Mutations in a nanobody against a bacterial YdhG-like domain-containing protein

The target is a bacterial YdhG-like domain-containing protein: MRRAKPAGEKPPAKKTATKKAVSKNENKTQPTAASVEAFIDGVENETRRRDSRTLLTLMKKITGEPPKMWGASMIGFGKYRYKYESGREGEFFLTGFSPRAASLSVYILPGYEDNSDLLAKLGKHKTGKSCLYINKLEDVDLGVLEKLIARSVAHMRKTYRV

The starting nanobody, numbered sequentially along its chain, is: QVQLQESGGGLVQPGGSLRLSCAASGSNNGGKLAGWYRQAPGKQREQVATILDDDLINYADSVKGRFTISRDNAKNTVYLQMNSLKPEDTAVYYCNAFQLKTYSGADDSWGQGTQVTVSS

Co-folded model of the target and the binder:
């Protein structure tokens, strides 16, 4: 994922440059009109489907934003704007998730503040550049996950003035 | 199961203030995501403000700078201080307490709603 600064001027936590979009001025990852509910209903694994409904409810409550499909398989909440080095603007969701065959990707911006204390208490997970990989929600402390998501959203809202 | 009891609604002139209170009973739920929502006639219910901890607070854009959410964990009470009220703030205001539970979804408790009317 390329990083960019918000339209209001602050750069996000580390993102690097590049991009190709569906159109000349769009990033590859954009919100779509596709139904989030239909997408979740089509998730074959029962655990991923159930956990997706739990994350849907949680992220809607934390952000106060409706869910939207972004790309083929990401469910995102809210939106912020950023600028590439070229001056072109992009947008992305504040938080979101993607059910995968064996895990859930939970999108938390990893570069804002040190979250090592919360991550140590979370339970079974793997960290990526912009997300947590969680096999199933029963493997983690839901209160800790909730706080991680809420902290990330609060950081994004402050940084991008949204 | 948490029971929520709201108070503090009423009629107020534009520019005035009201303080809504939501007392929780039934079980101790410090650390739950709490919030205020509102529903104006003919509109969908919208989130006004949420608080998880004292420093994890979210506000709708339409109320930022005018409304303040706070929580007194000793009293199990969540407050919404509403200042600089506008006719557009007229709605039924609901408090909410939310907590995830593994395999059972979530505890998503709602108050009965309290009417706030800002008449011009």
């Amino acid at each position: 994922m390329r990083r960019a600064k918000p339209a209001g001027e602050k750069p996000p936590a580390k993102k690097t440059a590049t991009k190709k979009a569906v159109s000349k001025n769009e990033n590859k990852t954009q919100p779509t009109a596709a139904s989030v509910e239909a997408f979740i209903d089509g998730v074959e694994n029962e655990t991923r489907r159930r956990d997706s409904r739990t994350l849907l409810t949680l992220m809607k409550k934390i952000t106060g934003e409706p869910p939207k499909m972004w790309g083929a398989s990401m469910i995102g909440f809210g939106k912020y704007r950023y600028k590439y080095e070229s001056g072109r603007e992009g947008e992305f969701f504040l938080t979101g998730f993607s059910p995968r065959a064996a895990s859930l990707s939970v999108y938390i911006l990893p570069g804002y503040e040190d979250n090592s204390d919360l991550l140590a208490k979370l339970g079974k997970h793997k960290t990526g550049k912009s997300c947590l990989y969680i096999n199933k929600l029963e493997d983690v402390d839901l209160g800790v996950l909730e706080k991680l998501i809420a902290r990330s959203v609060a950081h994004m809202r402050k940084t991008y003035r949204v | 199961q948490v029971q929520l009891q709201e108070s503090g609604g009423g009629l107020v002139q534009p520019g005035g203030s009201l303080r809504l209170s939501c007392a929780a009973s039934g079980s101790n739920n410090g650390g739950k995501l709490a919030g205020w929502y509102r529903q104006a006639p003919g509109k969908q219910r919208e989130q006004v403000a949420t608080i998880l901890d004292d420093d994890l607070i979210n506000y709708a854009d339409s109320v930022k700078g005018r409304f303040t959410i706070s929580r007194d964990n000793a009293k199990n009470t969540v407050y919404l201080q509403m200042n600089s009220l506008k006719p557009e703030d007229t709605a039924v205001y609901y408090c909410n307490a939310f907590q995830l539970k593994t395999y059972s979804g979530a505890d998503d408790s709602w108050g009965q709603g309290t009417q706030v009317t800002v008449s011009s």

All structures and binding effects described here are computed predictions, not experimental measurements.

The first variant combines T50N/L52R/D53Y in the binder's CDR2, and predicted affinity falls sharply. In the starting design, binder Thr50 grazes target Lys61 and Ile62, Leu52 rests against target Glu146 and Lys147, and Asp53 forms a salt bridge with that same Lys147. The variant cannot be placed reliably on the target. Removing an acid and adding an arginine beside a lysine plausibly turns attraction into repulsion, but no one mutation can be blamed. The starting design stays.

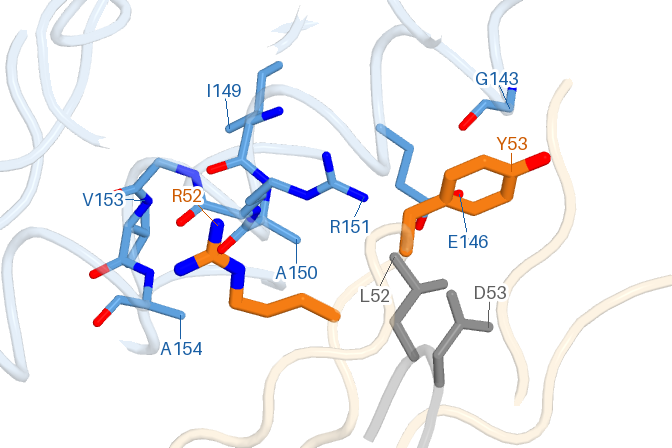
L52R and D53Y are laid onto the earlier pose near target Glu146, Ala150 and Arg151, with old side chains gray, new ones orange and target residues blue. These views use one predicted model apiece and draw its polar contacts as dashes; only those that persist from model to model count as bonds in the text.

With Y103H, in CDR3, predicted affinity is essentially unchanged. Binder Tyr103 lies against target Glu138 and hydrogen-bonds to it, whereas the shorter histidine hardly reaches it. Binder Gln47 also loses its hydrogen bond to the backbone of target Gly64. These interactions appear to contribute little on balance, and the mutation is not kept.

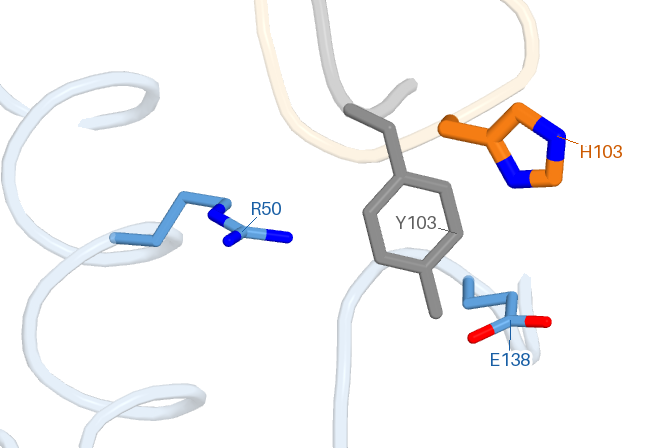
Y103H is shown with target Arg50 and Glu138.

L56N/Y103L/D108F, spanning CDR2 and CDR3, is computed to be strongly unfavorable. Before the change, binder Leu56 lies on target Ala150 and Arg151, Tyr103 bonds to target Glu138, and Asp108 pairs with the charge of target Lys61. Afterward there is no dependable model of the complex. The loss of a nonpolar contact and of a salt bridge could each matter, though this variant does not separate them. It is discarded.

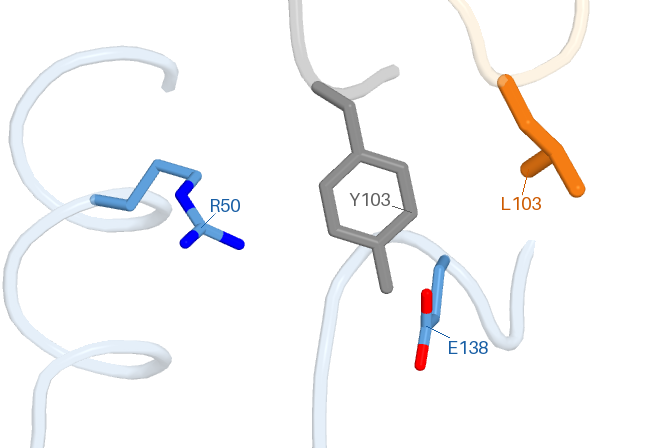
Y103L is laid onto the earlier pose beside target Arg50 and Glu138.

Y103R places arginine in CDR3, and predicted affinity rises. Like histidine, arginine gives up the tyrosine's hydrogen bond and only brushes target Glu138, and the bond from binder Gln47 to target Gly64 again disappears. Direct contacts therefore do not explain the gain. Arginine carries a full positive charge, which tyrosine and a mostly neutral histidine lack, so longer-range attraction to the glutamate is a reasonable inference. This variant becomes the best design so far.

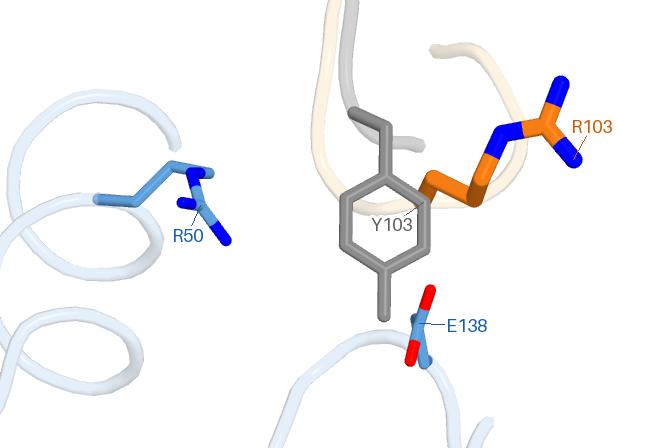
Y103R is shown with target Arg50 and Glu138.

When K32Y/L33M/D108E is added, in CDR1 and CDR3, predicted affinity falls steeply. Binder Lys32 has only marginal contact with target Glu146, but Leu33 leans on target Lys61 while Asp108 forms a salt bridge to it. The variant has no well-defined binding mode. Methionine and glutamate preserve the general chemistry while lengthening the side chains, which may disturb a close fit around the lysine, although the tyrosine could also contribute. None of these mutations is retained.

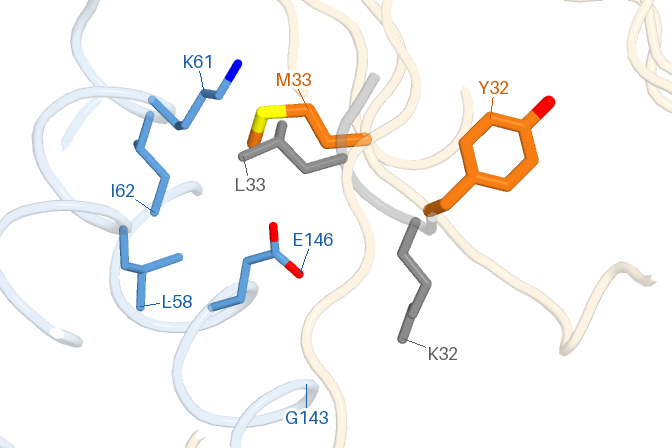
L33M and K32Y are shown near target Lys61, Ile62 and Glu146.

The CDR3 mutation K101D is computed to be unfavorable. Lysine and aspartate alike make only glancing contact with target Leu142, and binder Leu33 even gains contact with target Ile62, so the contacts do not account for the loss. Together with Y103R, the result suggests that this stretch of the loop does better with positive charge. Binder Lys101 stays.

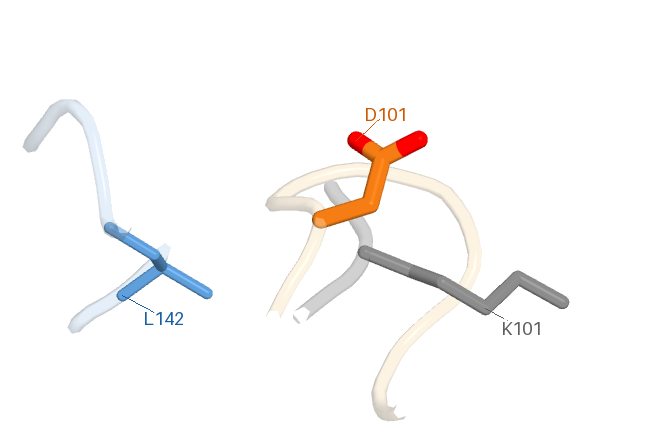
K101D is shown beside target Leu142.

T50I/N58L/S104Y changes CDR2 and CDR3, and predicted affinity rises. Where binder Thr50 scarcely reached the target, Ile50 settles against target Ile62. Binder Asn58 hydrogen-bonded to target Arg157 and the backbone of Thr63; the leucine replacing it lies on target Val153 and Ala154, nonpolar residues of a helix. Neither serine nor tyrosine at binder position 104 makes a persistent contact here. Elsewhere, binder Leu52 gains contact with target Ala150, and Leu100 with target Thr54. Better burial of nonpolar surface is a likely cause, though the credit belongs to the group. All three mutations join Y103R in the best design so far.

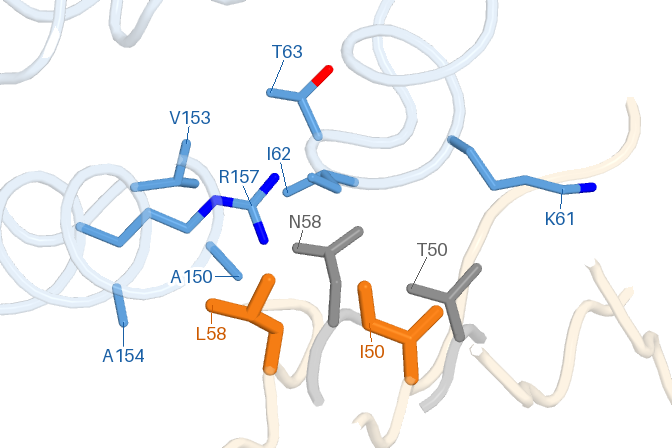
N58L and T50I are shown with target Ile62, Thr63, Val153, Ala154 and Arg157.

L58N restores the original CDR2 asparagine, a change computed to be strongly unfavorable. The side chain leaves target Val153 and Ala154 and lies against Arg157 without recovering its earlier hydrogen bonds. Binder Leu52 also loses contact with target Ala150. This single reversal shows that binder Leu58 matters in this design, probably because it covers a nonpolar patch that an amide suits poorly. The leucine is kept.

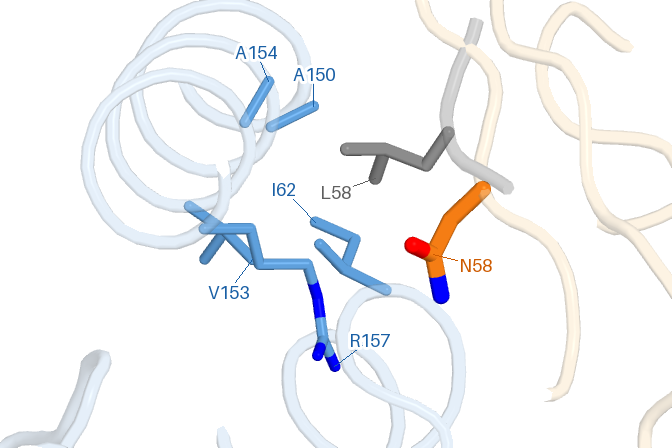
L58N is shown with target Val153, Ala154 and Arg157.

For L33R/A106N/D108W, in CDR1 and CDR3, the fall in predicted affinity is large. In the best design so far, binder Leu33 touches target Lys61 and Glu146, Ala106 skims target Thr57, and Asp108 holds its salt bridge to Lys61. No convincing complex emerges for the variant. Putting a positive charge near the target lysine while replacing its acidic partner with a bulky ring is a plausible cause, but the individual effects are unresolved. The variant is dropped.

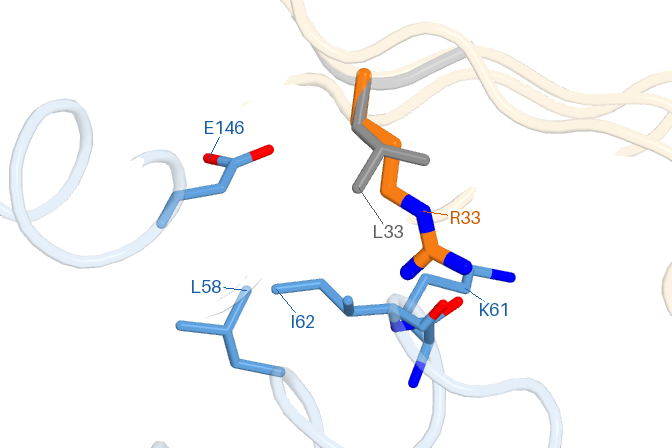
L33R is laid onto the earlier pose among target Leu58, Lys61, Ile62 and Glu146.

I50D/L58I/N96S, in CDR2 and CDR3, is computed to be highly unfavorable. It alters binder Ile50 on target Ile62, binder Leu58 on target Val153 and Ala154, and binder Asn96, which hydrogen-bonds to target Lys61. The new contacts are unknown because the variant's placement is uncertain. Burying aspartate against isoleucine should be costly, although the different branching at position 58 and the shorter reach at 96 may also count. The best design so far is unchanged.

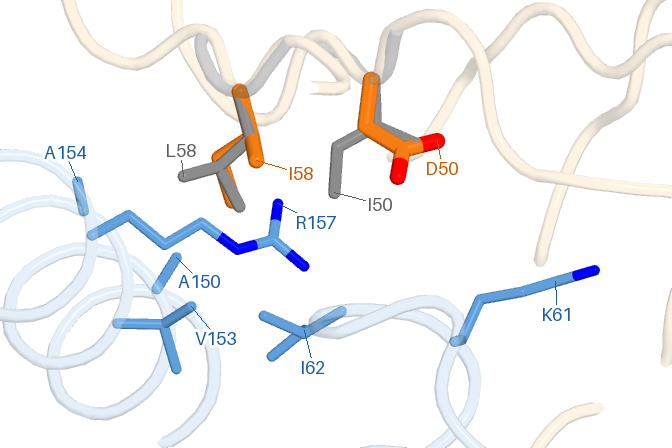
L58I and I50D are laid onto the earlier pose near target Ile62, Val153 and Ala154.

With L33M alone, in CDR1, predicted affinity falls sharply. Binder Leu33 fits against target Lys61 and Glu146, while the methionine variant finds no reliable orientation. Hydrophobicity alone is apparently insufficient, and the site may need leucine's compact, branched shape. This mutation could have been enough to undo K32Y/L33M/D108E, so that earlier variant says little about its other mutations. Leu33 remains.

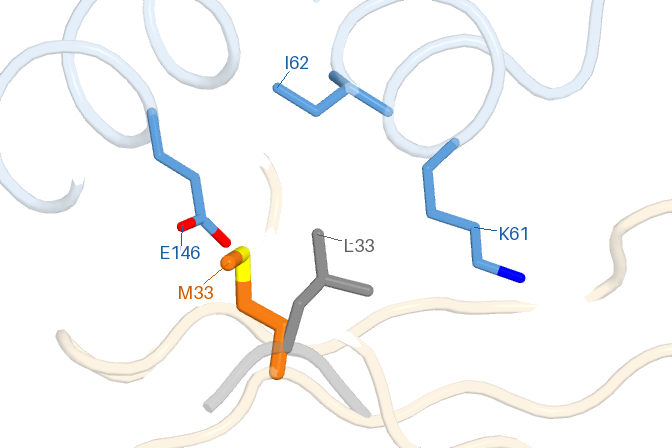
L33M is shown with target Lys61, Ile62 and Glu146.

T102R, in CDR3, is computed to be favorable. Both threonine and arginine make only faint contact with target Leu142. The new interaction appears in another loop, where binder Asp54 of CDR2 forms a salt bridge with target Arg151. A small shift of the whole binder may be responsible, and added positive charge near target Glu138 would also fit the results at binder positions 101 and 103. The mutation is carried into the best design so far.

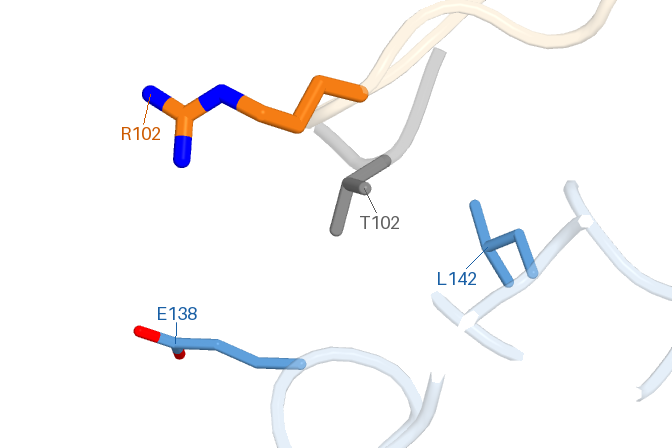
T102R is shown with target Glu138 and Leu142.

I50T returns a CDR2 position to threonine, and predicted affinity falls steeply. Binder Ile50 sits against target Ile62; with the smaller, more polar residue, the complex is no longer modelled with confidence. The reversal isolates the value of isoleucine and supports a role for nonpolar packing. Since the starting design has a defined interface with threonine here, the size of the penalty probably depends on the other mutations now present. Ile50 is retained.

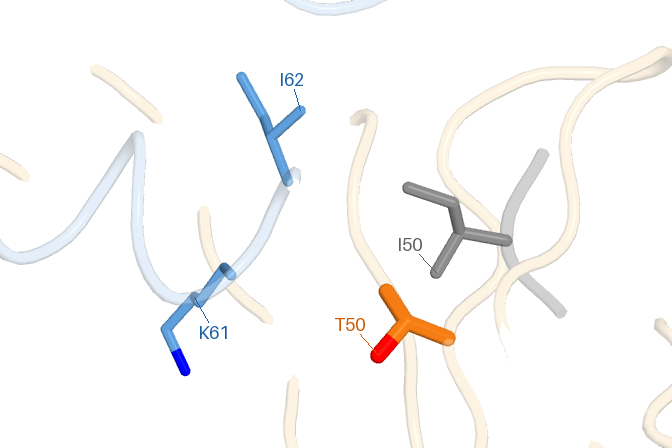
I50T is shown beside target Lys61 and Ile62.

L58N, now made in the design carrying Arg102, is computed to be unfavorable. Binder Leu58 here contacts target Ile62 and Ala154, whereas asparagine again turns to Arg157. Binder Leu52 loses target Ala150, and Asp54 loses both its contact with target Lys147 and its salt bridge to Arg151. In exchange, binder Asp55 forms a salt bridge with target Lys147, Leu56 meets the same lysine, and Leu100 reaches target Glu146. These gains may explain why the penalty is milder than before, but leucine is still preferred and stays.

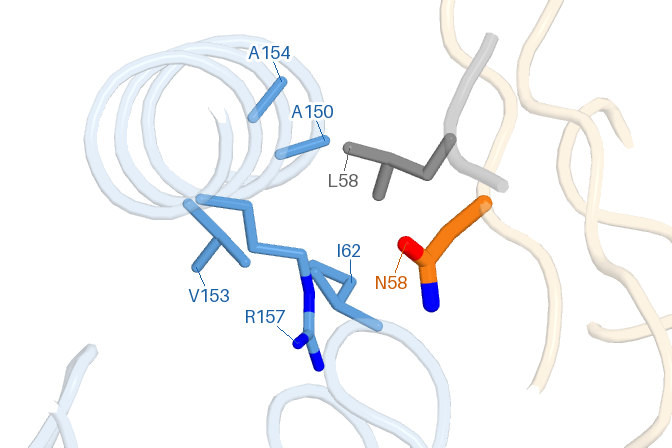
L58N is shown with target Ile62, Ala154 and Arg157.

F98Y adds a hydroxyl group in CDR3, and predicted affinity falls by a wide margin. Binder Phe98 lies against target Thr57, Leu58 and Lys61 along a helix. Tyrosine keeps the threonine and lysine contacts but loses target Leu58, and the salt bridge from binder Asp54 to target Arg151 also disappears. The hydroxyl probably fits poorly against the nonpolar leucine and displaces the ring. The mutation is not adopted.

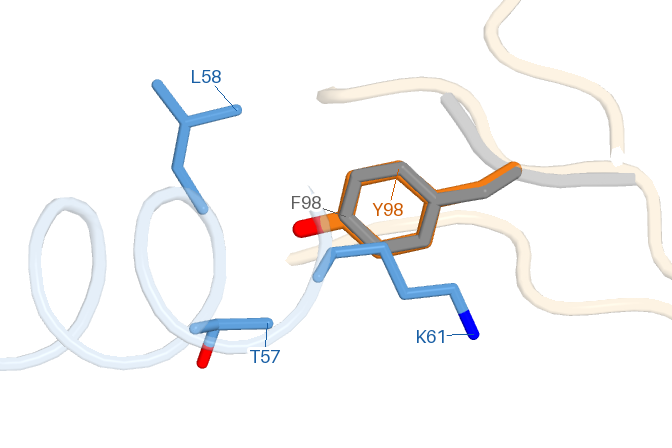
F98Y is shown with target Thr57, Leu58 and Lys61.

The best design overall carries T50I/N58L/T102R/Y103R/S104Y, with a confidently modelled interface and a predicted affinity far above that of the start: QVQLQESGGGLVQPGGSLRLSCAASGSNNGGKLAGWYRQAPGKQREQVAIILDDDLILYADSVKGRFTISRDNAKNTVYLQMNSLKPEDTAVYYCNAFQLKRRYGADDSWGQGTQVTVSS

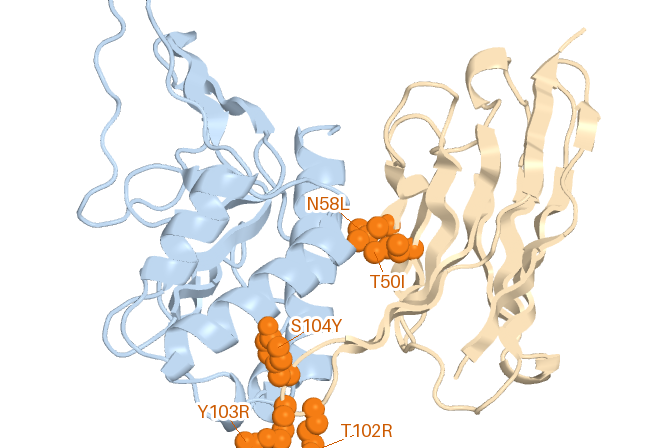
The whole final complex is shown with the target pale blue, the binder pale orange and the side chains that differ from the start as orange spheres.

The predictions favor a binder that covers the nonpolar surface of this target's helices with closely fitting hydrophobic side chains. Single mutations give the clearest support to binder Ile50 on target Ile62, binder Leu58 on target Ile62 and Ala154, binder Leu33 against target Lys61 and Glu146, and binder Phe98 over target Thr57, Leu58 and Lys61. Binder Leu52, Leu56 and Leu100 extend this surface, although none is tested alone.

Around this core, the favored design matches the target's basic residues with acidic and polar partners. Target Lys61 engages binder Asp108, Asn96 and, through its backbone, the framework residue Gln47, while target Lys147 and Arg151 pair with binder Asp53 and Asp54. Positive side chains are favored at binder positions 101 to 103, despite little direct contact. Binder Tyr104 rests on target Arg50 in the final model, but its own contribution is unknown.

The predictions argue against polar residues at binder positions 50 and 58, an acid at 101, and combinations that remove the acidic partners of the target's lysines. They also discourage seemingly conservative changes in the core, where methionine at position 33 or tyrosine at 98 is enough to lower predicted affinity sharply.